Mutating a nanobody against a DinB family protein

The target was a DinB family protein from Bacillaceae, possibly a single domain of it. The site was a patch of helices and loops where acidic side chains lay among polar and hydrophobic ones. All structures here were computed, and each effect on binding was judged from the modelled interface rather than measured.

Target sequence: MINGGNTMSSIVLGQFNKVRGWTIQISEKLSEEMVNIQPEGFNNTIKWHLGHLVTETEYFMFELSKRPMNIPDHYNDFFAPGTKPANWIGQAPPLTELINELKDQLKRVNENPFETFHQILEKPVHGFTTMMDAASFSVLHESVHIGHIEAMERLLKISDL

Starting nanobody sequence: DVQLVESGGGVVQPGGSLRLSCVASGYTSGIYSGGWYRQAPGKEREKVAHIYSGGSTYYADSAKGRFTISRDESKNTVYLQMNSLRPEDTAAYYCRALEGELRLFYWGQGTLVTVSS

Predicted complex (target, then binder):
């Protein structure tokens, strides 16, 4: 059957499919108005979290393996680590665009060859040395942000928007 | 920590040219992407030009055809060549760059460009 390396790749990919499925499902229930509200006690908006997931997943799953990126180049201006809506200059992408990017990215991640997961990174990143490390972290990272999104969604729904 | 240092600002007559430089120094693996913003007195800061990691570029409508952004990866430097300068280009120009390892944005302290007749 699949050896240990391929089995771990299947597990990581399966977890990514699960978590991205949840992200898309939540995002499709939201409105442009809701995703732009910064709830009290939060430093960001749901739009920021969704854009951040698109941007960071593209980095971890594609750029670190030297595969072509396929998201708008300016996403880093809005969604790179340390950015926040209060500091945005210019117009951030709309929710519908972010949902389309989340779906396209899900498709493209599933098209990656399993061999890619064993690729050695050109430079260590956050202590990671292989694509498997980076991909596993990307799943963990998305799970954390889904938690924030769900908390924000709950708060907005019990508040008078 | 990373520092961005701008240079090349100054006073020029309309129609003149300036070349701004932004050098990244300190502990860094280089510039992942970088660009220039400007802020005139009493106005909001605006994005002028940006060069992305893949080499694609952005220019504001006010800069297209007159300004050229470029980078020298070996020197951790981003350049803005500004030609055919107009009085409305008068502003403080700020470098903004995304560092290559942590992918955090940094700002320079700014360099003044004055275009006066």
């Amino acid at each position: 059957m699949i050896n240990g390396g391929n089995t771990m790749s299947s597990i990581v990919l399966g977890q990514f499919n699960k978590v991205r499925g949840w992200t898309i499902q939540i995002s499709e229930k939201l409105s442009e108005e809701m995703v732009n509200i910064q709830p009290e006690g939060f430093n960001n908006t749901i739009k920021w979290h969704l854009g951040h997931l698109v941007t960071e997943t593209e980095y971890f799953m594609f750029e670190l393996s030297k595969r072509p990126m396929n998201i708008p180049d300016h996403y880093n201006d809005f969604f790179a680590p340390g950015t926040k809506p209060a500091n945005w200059i210019g117009q951030a992408p709309p929710l519908t665009e972010l949902i389309n990017e989340l779906k396209d990215q899900l498709k493209r991640v599933n098209e990656n060859p399993f061999e890619t997961f064993h690729q050695i990174l050109e430079k260590p990143v956050h202590g990671f040395t292989t694509m498997m490390d980076a991909a596993s972290f990307s799943v963990l990272h998305e799970s954390v942000h889904i938690g924030h999104i769900e908390a924000m969604e709950r708060l907005l729904k019990i508040s008078d928007l | 920590d990373v520092q961005l240092v701008e240079s090349g600002g100054g006073v020029v007559q309309p129609g003149g040219s300036l070349r701004l430089s932004c050098v990244a120094s300190g502990y860094t693996s280089g510039i992942y992407s970088g660009g220039w913003y400007r802020q005139a007195p009493g106005k909001e800061r605006e994005k002028v030009a940006h060069i992305y990691s893949g080499g694609s570029t952005y220019y504001a409508d006010s800069a297209k055809g007159r300004f050229t952004i470029s980078r020298d990866e070996s020197k951790n430097t981003v350049y803005l060549q500004m030609n055919s300068l107009r009085p409305e280009d008068t502003a403080a120009y700020y470098c903004r760059a995304l560092e290559g390892e942590l992918r955090l944005f940094y700002w320079g302290q700014g360099t003044l460009v004055t275009v006066s007749s």

Residues are numbered sequentially along each chain, not by an antibody scheme. The nanobody's three binding loops, CDR1 to CDR3, and part of its framework faced the target from Thr55 to Ile89. Each candidate was made from, and compared with, the parent sequence, meaning the best design up to that point.

The first candidate changed Arg96 to Asn in CDR3 and was a poorer predicted binder. The arginine had only grazed the target's Asp77 and Thr83, and asparagine made no lasting contact. The binder's Phe105 left Asn76 and Asp77 for Pro81 and Gly82, while its Leu102 met His126. Arg96 may therefore have helped position the loop. The parent was kept.

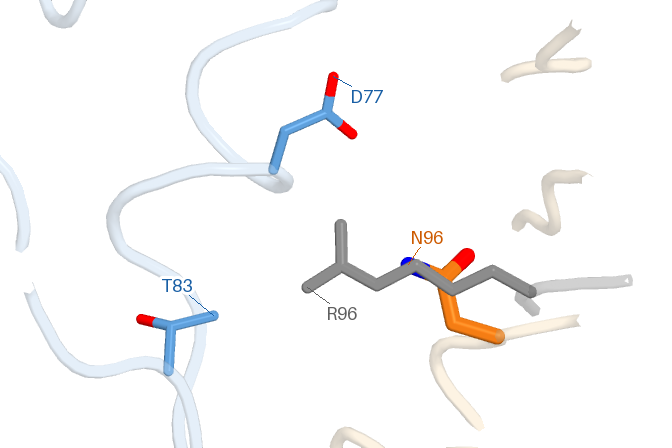
Arg96 to Asn near Asp77 and Thr83, with the old side chain gray, the new one orange and target residues blue. Each close-up shows one of several predicted models, with close polar atoms joined by dashes; only those that persist from model to model count as bonds in the text.

Mutating Arg103 to Ile, also in CDR3, was predicted to be very harmful. The arginine had formed a salt bridge with the target's Glu56, hydrogen-bonded to Asn76 and packed against Tyr59 and Pro81. With isoleucine, the complex could not be modelled confidently. A short, uncharged side chain presumably could not replace that combination of reach and polarity.

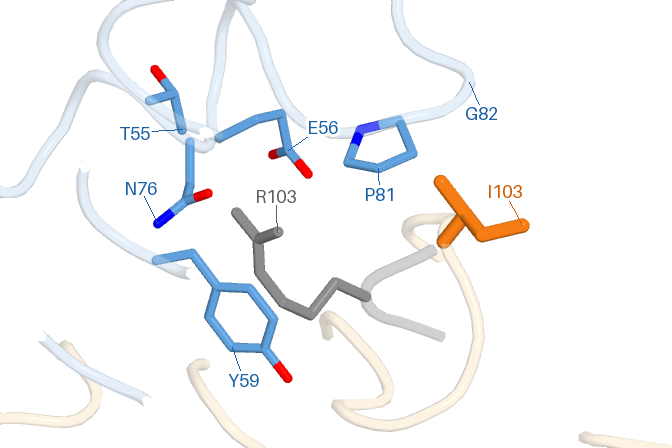
Arg103 to Ile, laid onto the parent's pose, with target Glu56, Tyr59, Asn76 and Pro81.

In CDR2, Tyr52 to His gave a far poorer predicted binder. Tyrosine had rested against the target's Asp73 and His74 and hydrogen-bonded to Asp77. The candidate had no reliable placement, so any explanation is tentative, but the smaller, more polar ring may have covered this surface poorly.

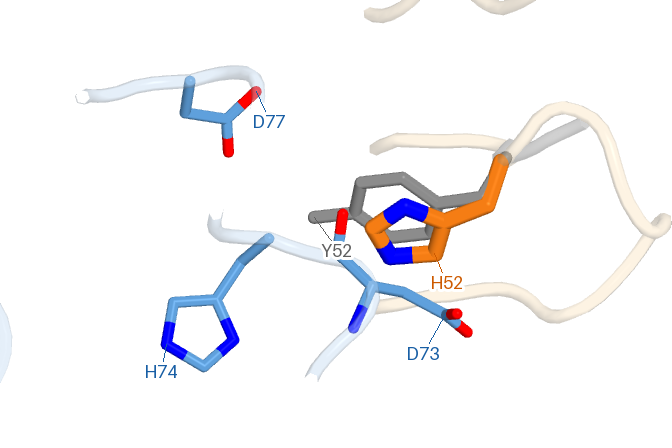
Tyr52 to His, laid onto the parent's pose, with target Asp73, His74 and Asp77.

Leu104 to Phe in CDR3 was predicted to do substantial harm. Leucine had lain against the target's Pro81, and with phenylalanine the binding arrangement became uncertain. Both are hydrophobic, which suggests that size or shape mattered here.

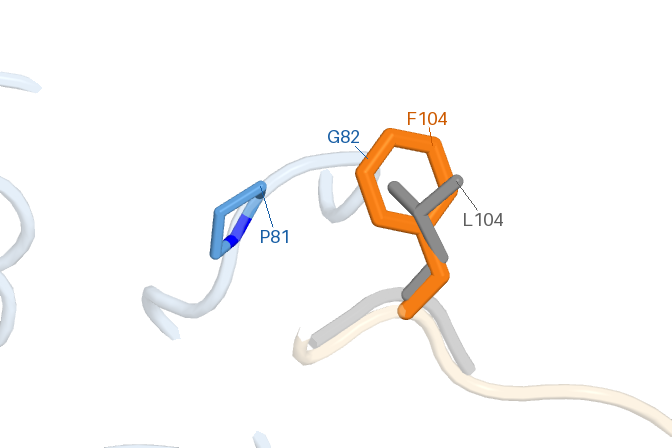
Leu104 to Phe beside target Pro81 and Gly82.

The next candidate paired Gly34 to Ala in CDR1 with Ser53 to Arg in CDR2, and it was a better predicted binder. Neither original residue had held a contact, nor did the alanine. Arg53, however, packed against the target's Glu63 and formed a salt bridge with it, despite lying near the like-charged Lys66. That bridge is a plausible explanation, although neither mutation was tested alone. Both entered the parent sequence.

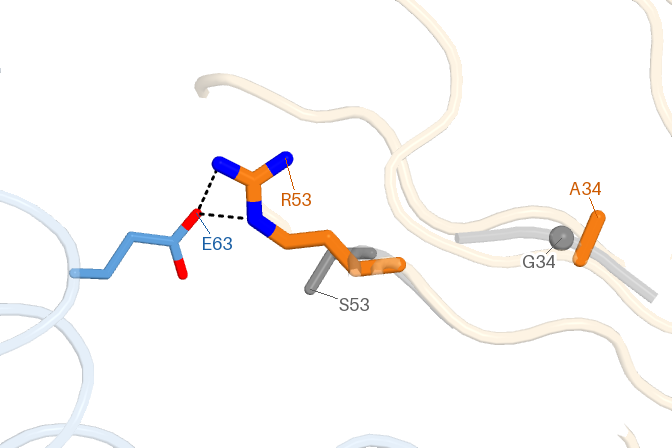
Ser53 to Arg and Gly34 to Ala, with target Glu63.

Combining Ser56 to Arg in CDR2 with Phe105 to Ala in CDR3 was predicted to be strongly harmful. Arg56 replaced a hydrogen bond to the target's Asp73 with a salt bridge. The binder's Arg96 also paired with Asp77, and its Glu101 made a backbone hydrogen bond to Tyr59. But where phenylalanine had covered Asn76, Asp77 and Ala80, alanine only brushed Pro81. Lost packing may have outweighed the polar gains, though the two mutations could not be judged separately.

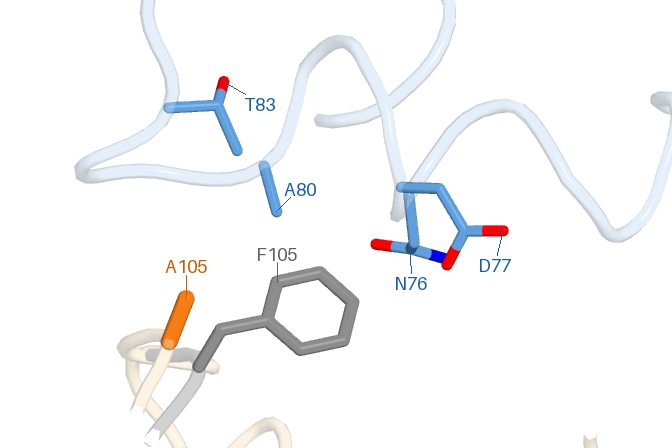
Phe105 to Ala, with target Asn76, Asp77, Ala80 and Thr83.

Ser29 to Gly in CDR1 was predicted to be helpful. Serine had made only glancing contact with the target's Lys123, and glycine made no steady contact, so the contacts did not explain the gain. Glycine does allow backbone shapes that other residues disfavor, which might have suited the loop. Gly29 was carried forward.

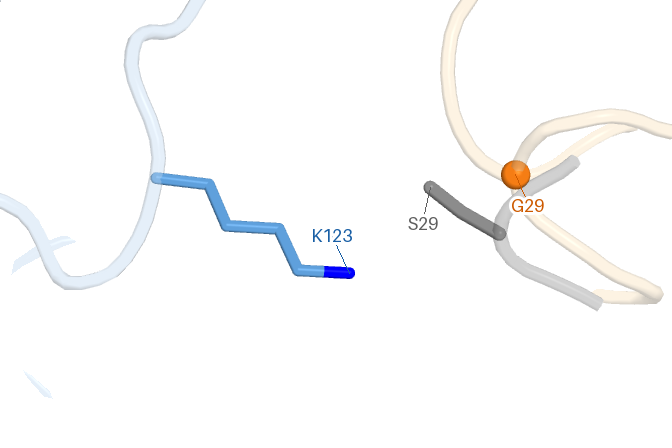
Ser29 to Gly near target Lys123.

Replacing Tyr52 with Glu made a much poorer predicted binder. Glutamate still touched the target's Asp73 and hydrogen-bonded to the backbone of His74, and the binder's Arg96 gained a salt bridge to Asp77. However, the ring's packing on His74 and its hydrogen bond to Asp77 were gone, and a negative charge now sat beside Asp73. Repulsion probably added to the cost of losing the tyrosine.

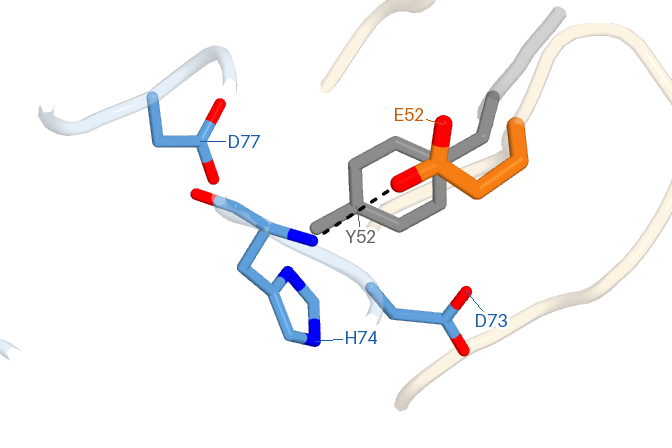
Tyr52 to Glu, with target Asp73, His74 and Asp77.

Tyr32 to Phe in CDR1, together with Tyr52 to Trp, was predicted to be highly harmful. Tyr32 had both packed against and hydrogen-bonded to the target's Glu63, while Tyr52 had engaged Asp73, His74 and Asp77. No dependable model of the complex emerged. Both positions stayed aromatic, but both lost a hydroxyl and one grew bulkier, so either mutation could have been responsible.

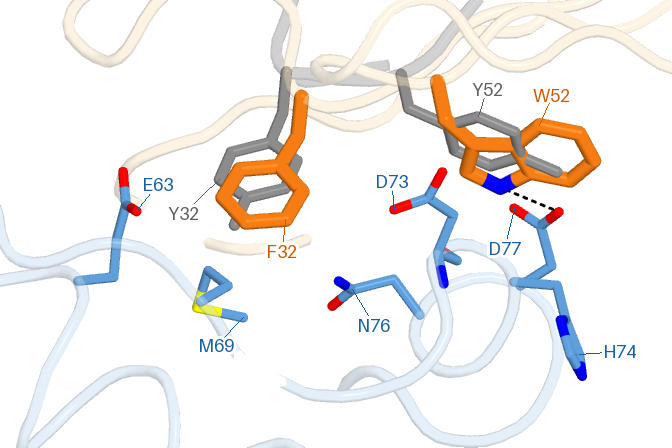
Tyr52 to Trp and Tyr32 to Phe, with target Glu63, Asp73, His74 and Asp77.

Changing Ser33 to Glu in CDR1 yielded a better predicted binder. Serine had made no stable contact, whereas glutamate packed against the target's Asn76 and hydrogen-bonded to it. The binder's Arg96 gained a salt bridge to Asp77, while its Tyr52 lost a hydrogen bond to that residue. The new interactions apparently outweighed both this loss and the closeness of Glu33 to the like-charged Asp77. Glu33 joined the parent sequence.

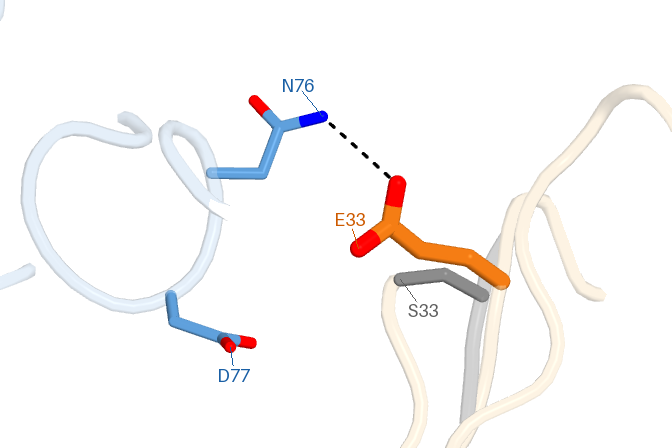
Ser33 to Glu beside target Asn76 and Asp77.

Phe105 to Gln was predicted to be severely harmful. The ring had spanned the target's Asn76, Asp77 and Ala80, and without it the nanobody could not be placed with confidence. A flexible, polar side chain was probably a poor substitute for that broad, flat surface.

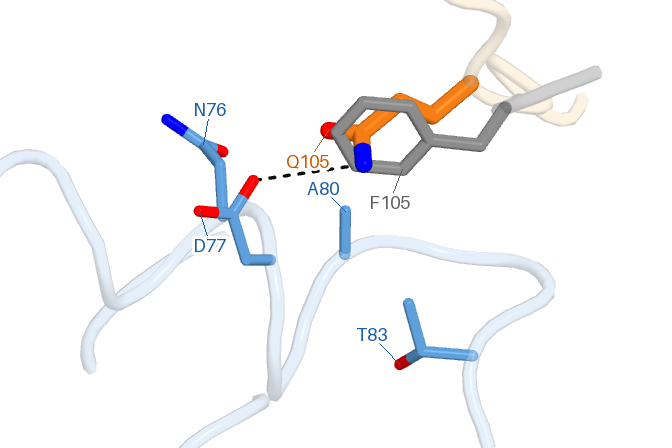
Phe105 to Gln, with target Asn76, Asp77, Ala80 and Thr83.

A candidate carrying Tyr52 to Thr and Phe105 to His was a far poorer predicted binder. Threonine kept contact with the target's Asp73 but not His74, and histidine kept Asn76 and Asp77 but not Ala80. The binder's Ser56 also lost its hydrogen bond to Asp73. Each smaller side chain covered less of the target, but their shares of the harm were unknown.

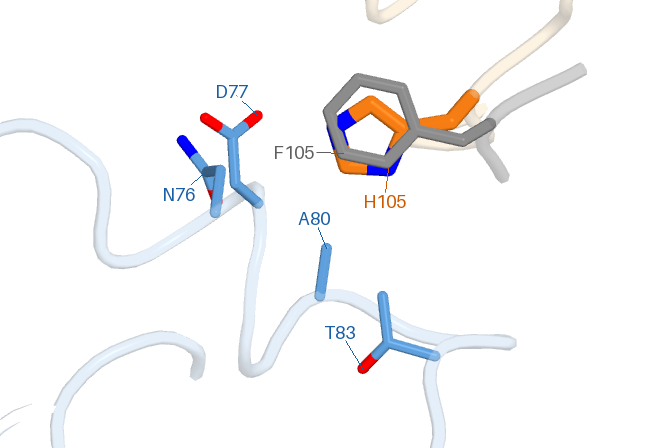
Phe105 to His, with target Asn76, Asp77, Ala80 and Thr83.

Reversing a charge with Glu33 to Arg was predicted to do great harm. Glutamate had been hydrogen-bonded to the target's Asn76, and although arginine might seem a natural partner for nearby Asp77, the modelled complex became unreliable. Arginine may have been too long, or unwelcome near the binder's Arg96, which already paired with Asp77.

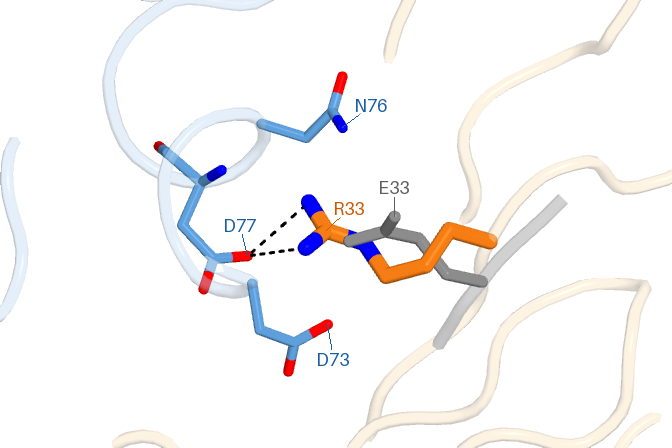
Glu33 to Arg, with target Asp73, Asn76 and Asp77.

With Arg96 mutated to Pro, the nanobody was a much poorer predicted binder. In this parent, the arginine formed a salt bridge with the target's Asp77 and hydrogen-bonded to its backbone. Proline did neither, and the binder's Phe105 and Trp107 lost their packing on Asp77 and Ile89, respectively. As with asparagine, the disturbance spread to other residues, again suggesting that Arg96 supported CDR3.

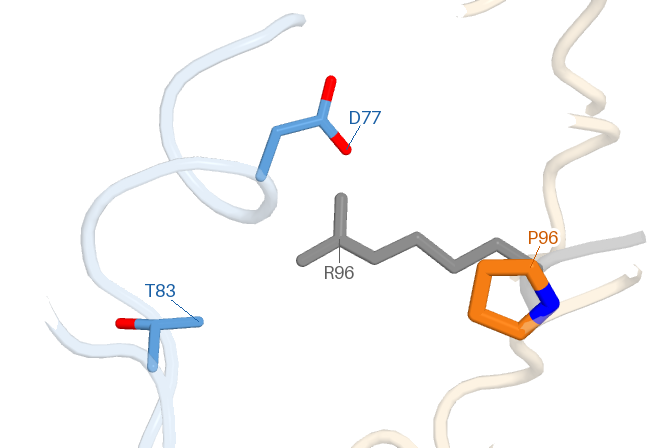
Arg96 to Pro near target Asp77 and Thr83.

Tyr32 to Met was predicted to be harmful. By now the tyrosine packed against the target's Glu63 without its earlier hydrogen bond, and methionine scarcely reached that residue. The slimmer side chain probably filled the space less well.

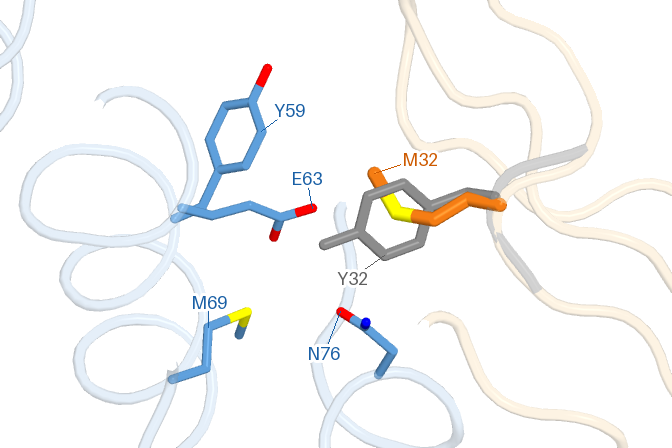
Tyr32 to Met, with target Tyr59, Glu63, Met69 and Asn76.

Leu98 to Asp in CDR3 produced a far poorer predicted binder. Leucine had leaned on the target's Asn76, and the aspartate candidate gave no trustworthy arrangement. Exchanging hydrophobic packing for a partly buried negative charge near an acidic surface was a likely cause.

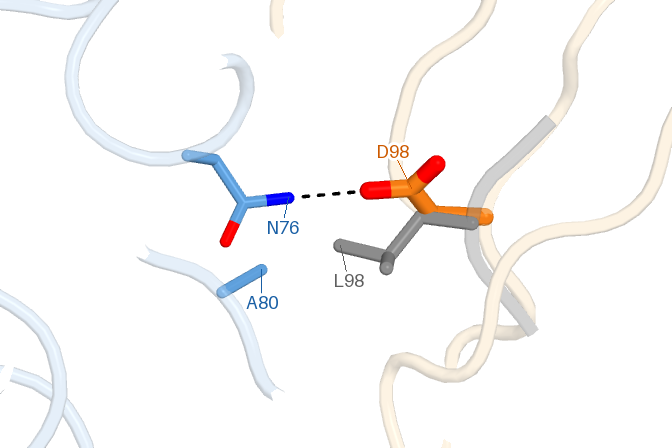
Leu98 to Asp, with target Asn76 and Ala80.

The best design overall carried Ser29 to Gly, Ser33 to Glu, Gly34 to Ala and Ser53 to Arg. It was a far better predicted binder than the starting nanobody, and its interface was modelled with confidence.

Final sequence: DVQLVESGGGVVQPGGSLRLSCVASGYTGGIYEAGWYRQAPGKEREKVAHIYRGGSTYYADSAKGRFTISRDESKNTVYLQMNSLRPEDTAAYYCRALEGELRLFYWGQGTLVTVSS

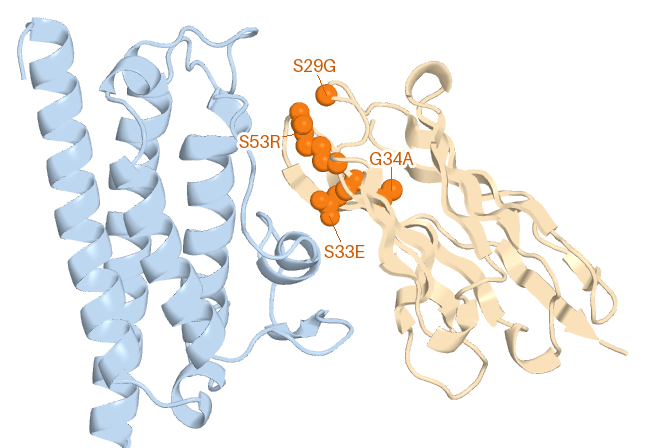
The whole final complex, with the target pale blue, the binder pale orange and side chains that differ from the start as orange spheres.

Against this target, the predictions favored arginines that reached particular acidic residues: the binder's Arg103 to Glu56, Arg96 to Asp77 and, with credit shared with Ala34, Arg53 to Glu63. They also favored close packing, with Tyr52 on the target's Asp73 and His74, Tyr32 on Glu63, Leu104 on Pro81 and Phe105 across Asn76, Asp77 and Ala80. The target's Asn76 was a hub, also met by Leu98, Glu33 and Arg103. Glycine was preferred to serine at binder position 29.

Other contacts were present but never tested alone. The binder's Ser56 and Lys47 engaged Asp73 and Asp77, respectively, and its framework residues Tyr37, Arg45 and Trp107 packed around Ile89.

The predictions disfavored replacing the binder's Arg96 or Arg103, shrinking its aromatic residues, enlarging Leu104, or putting an acid at position 52 or 98. Charge alone was a poor guide, since position 33 preferred glutamate to arginine even beside an aspartate. The predicted gains came from positions that had made little or no contact, with the established packing left in place.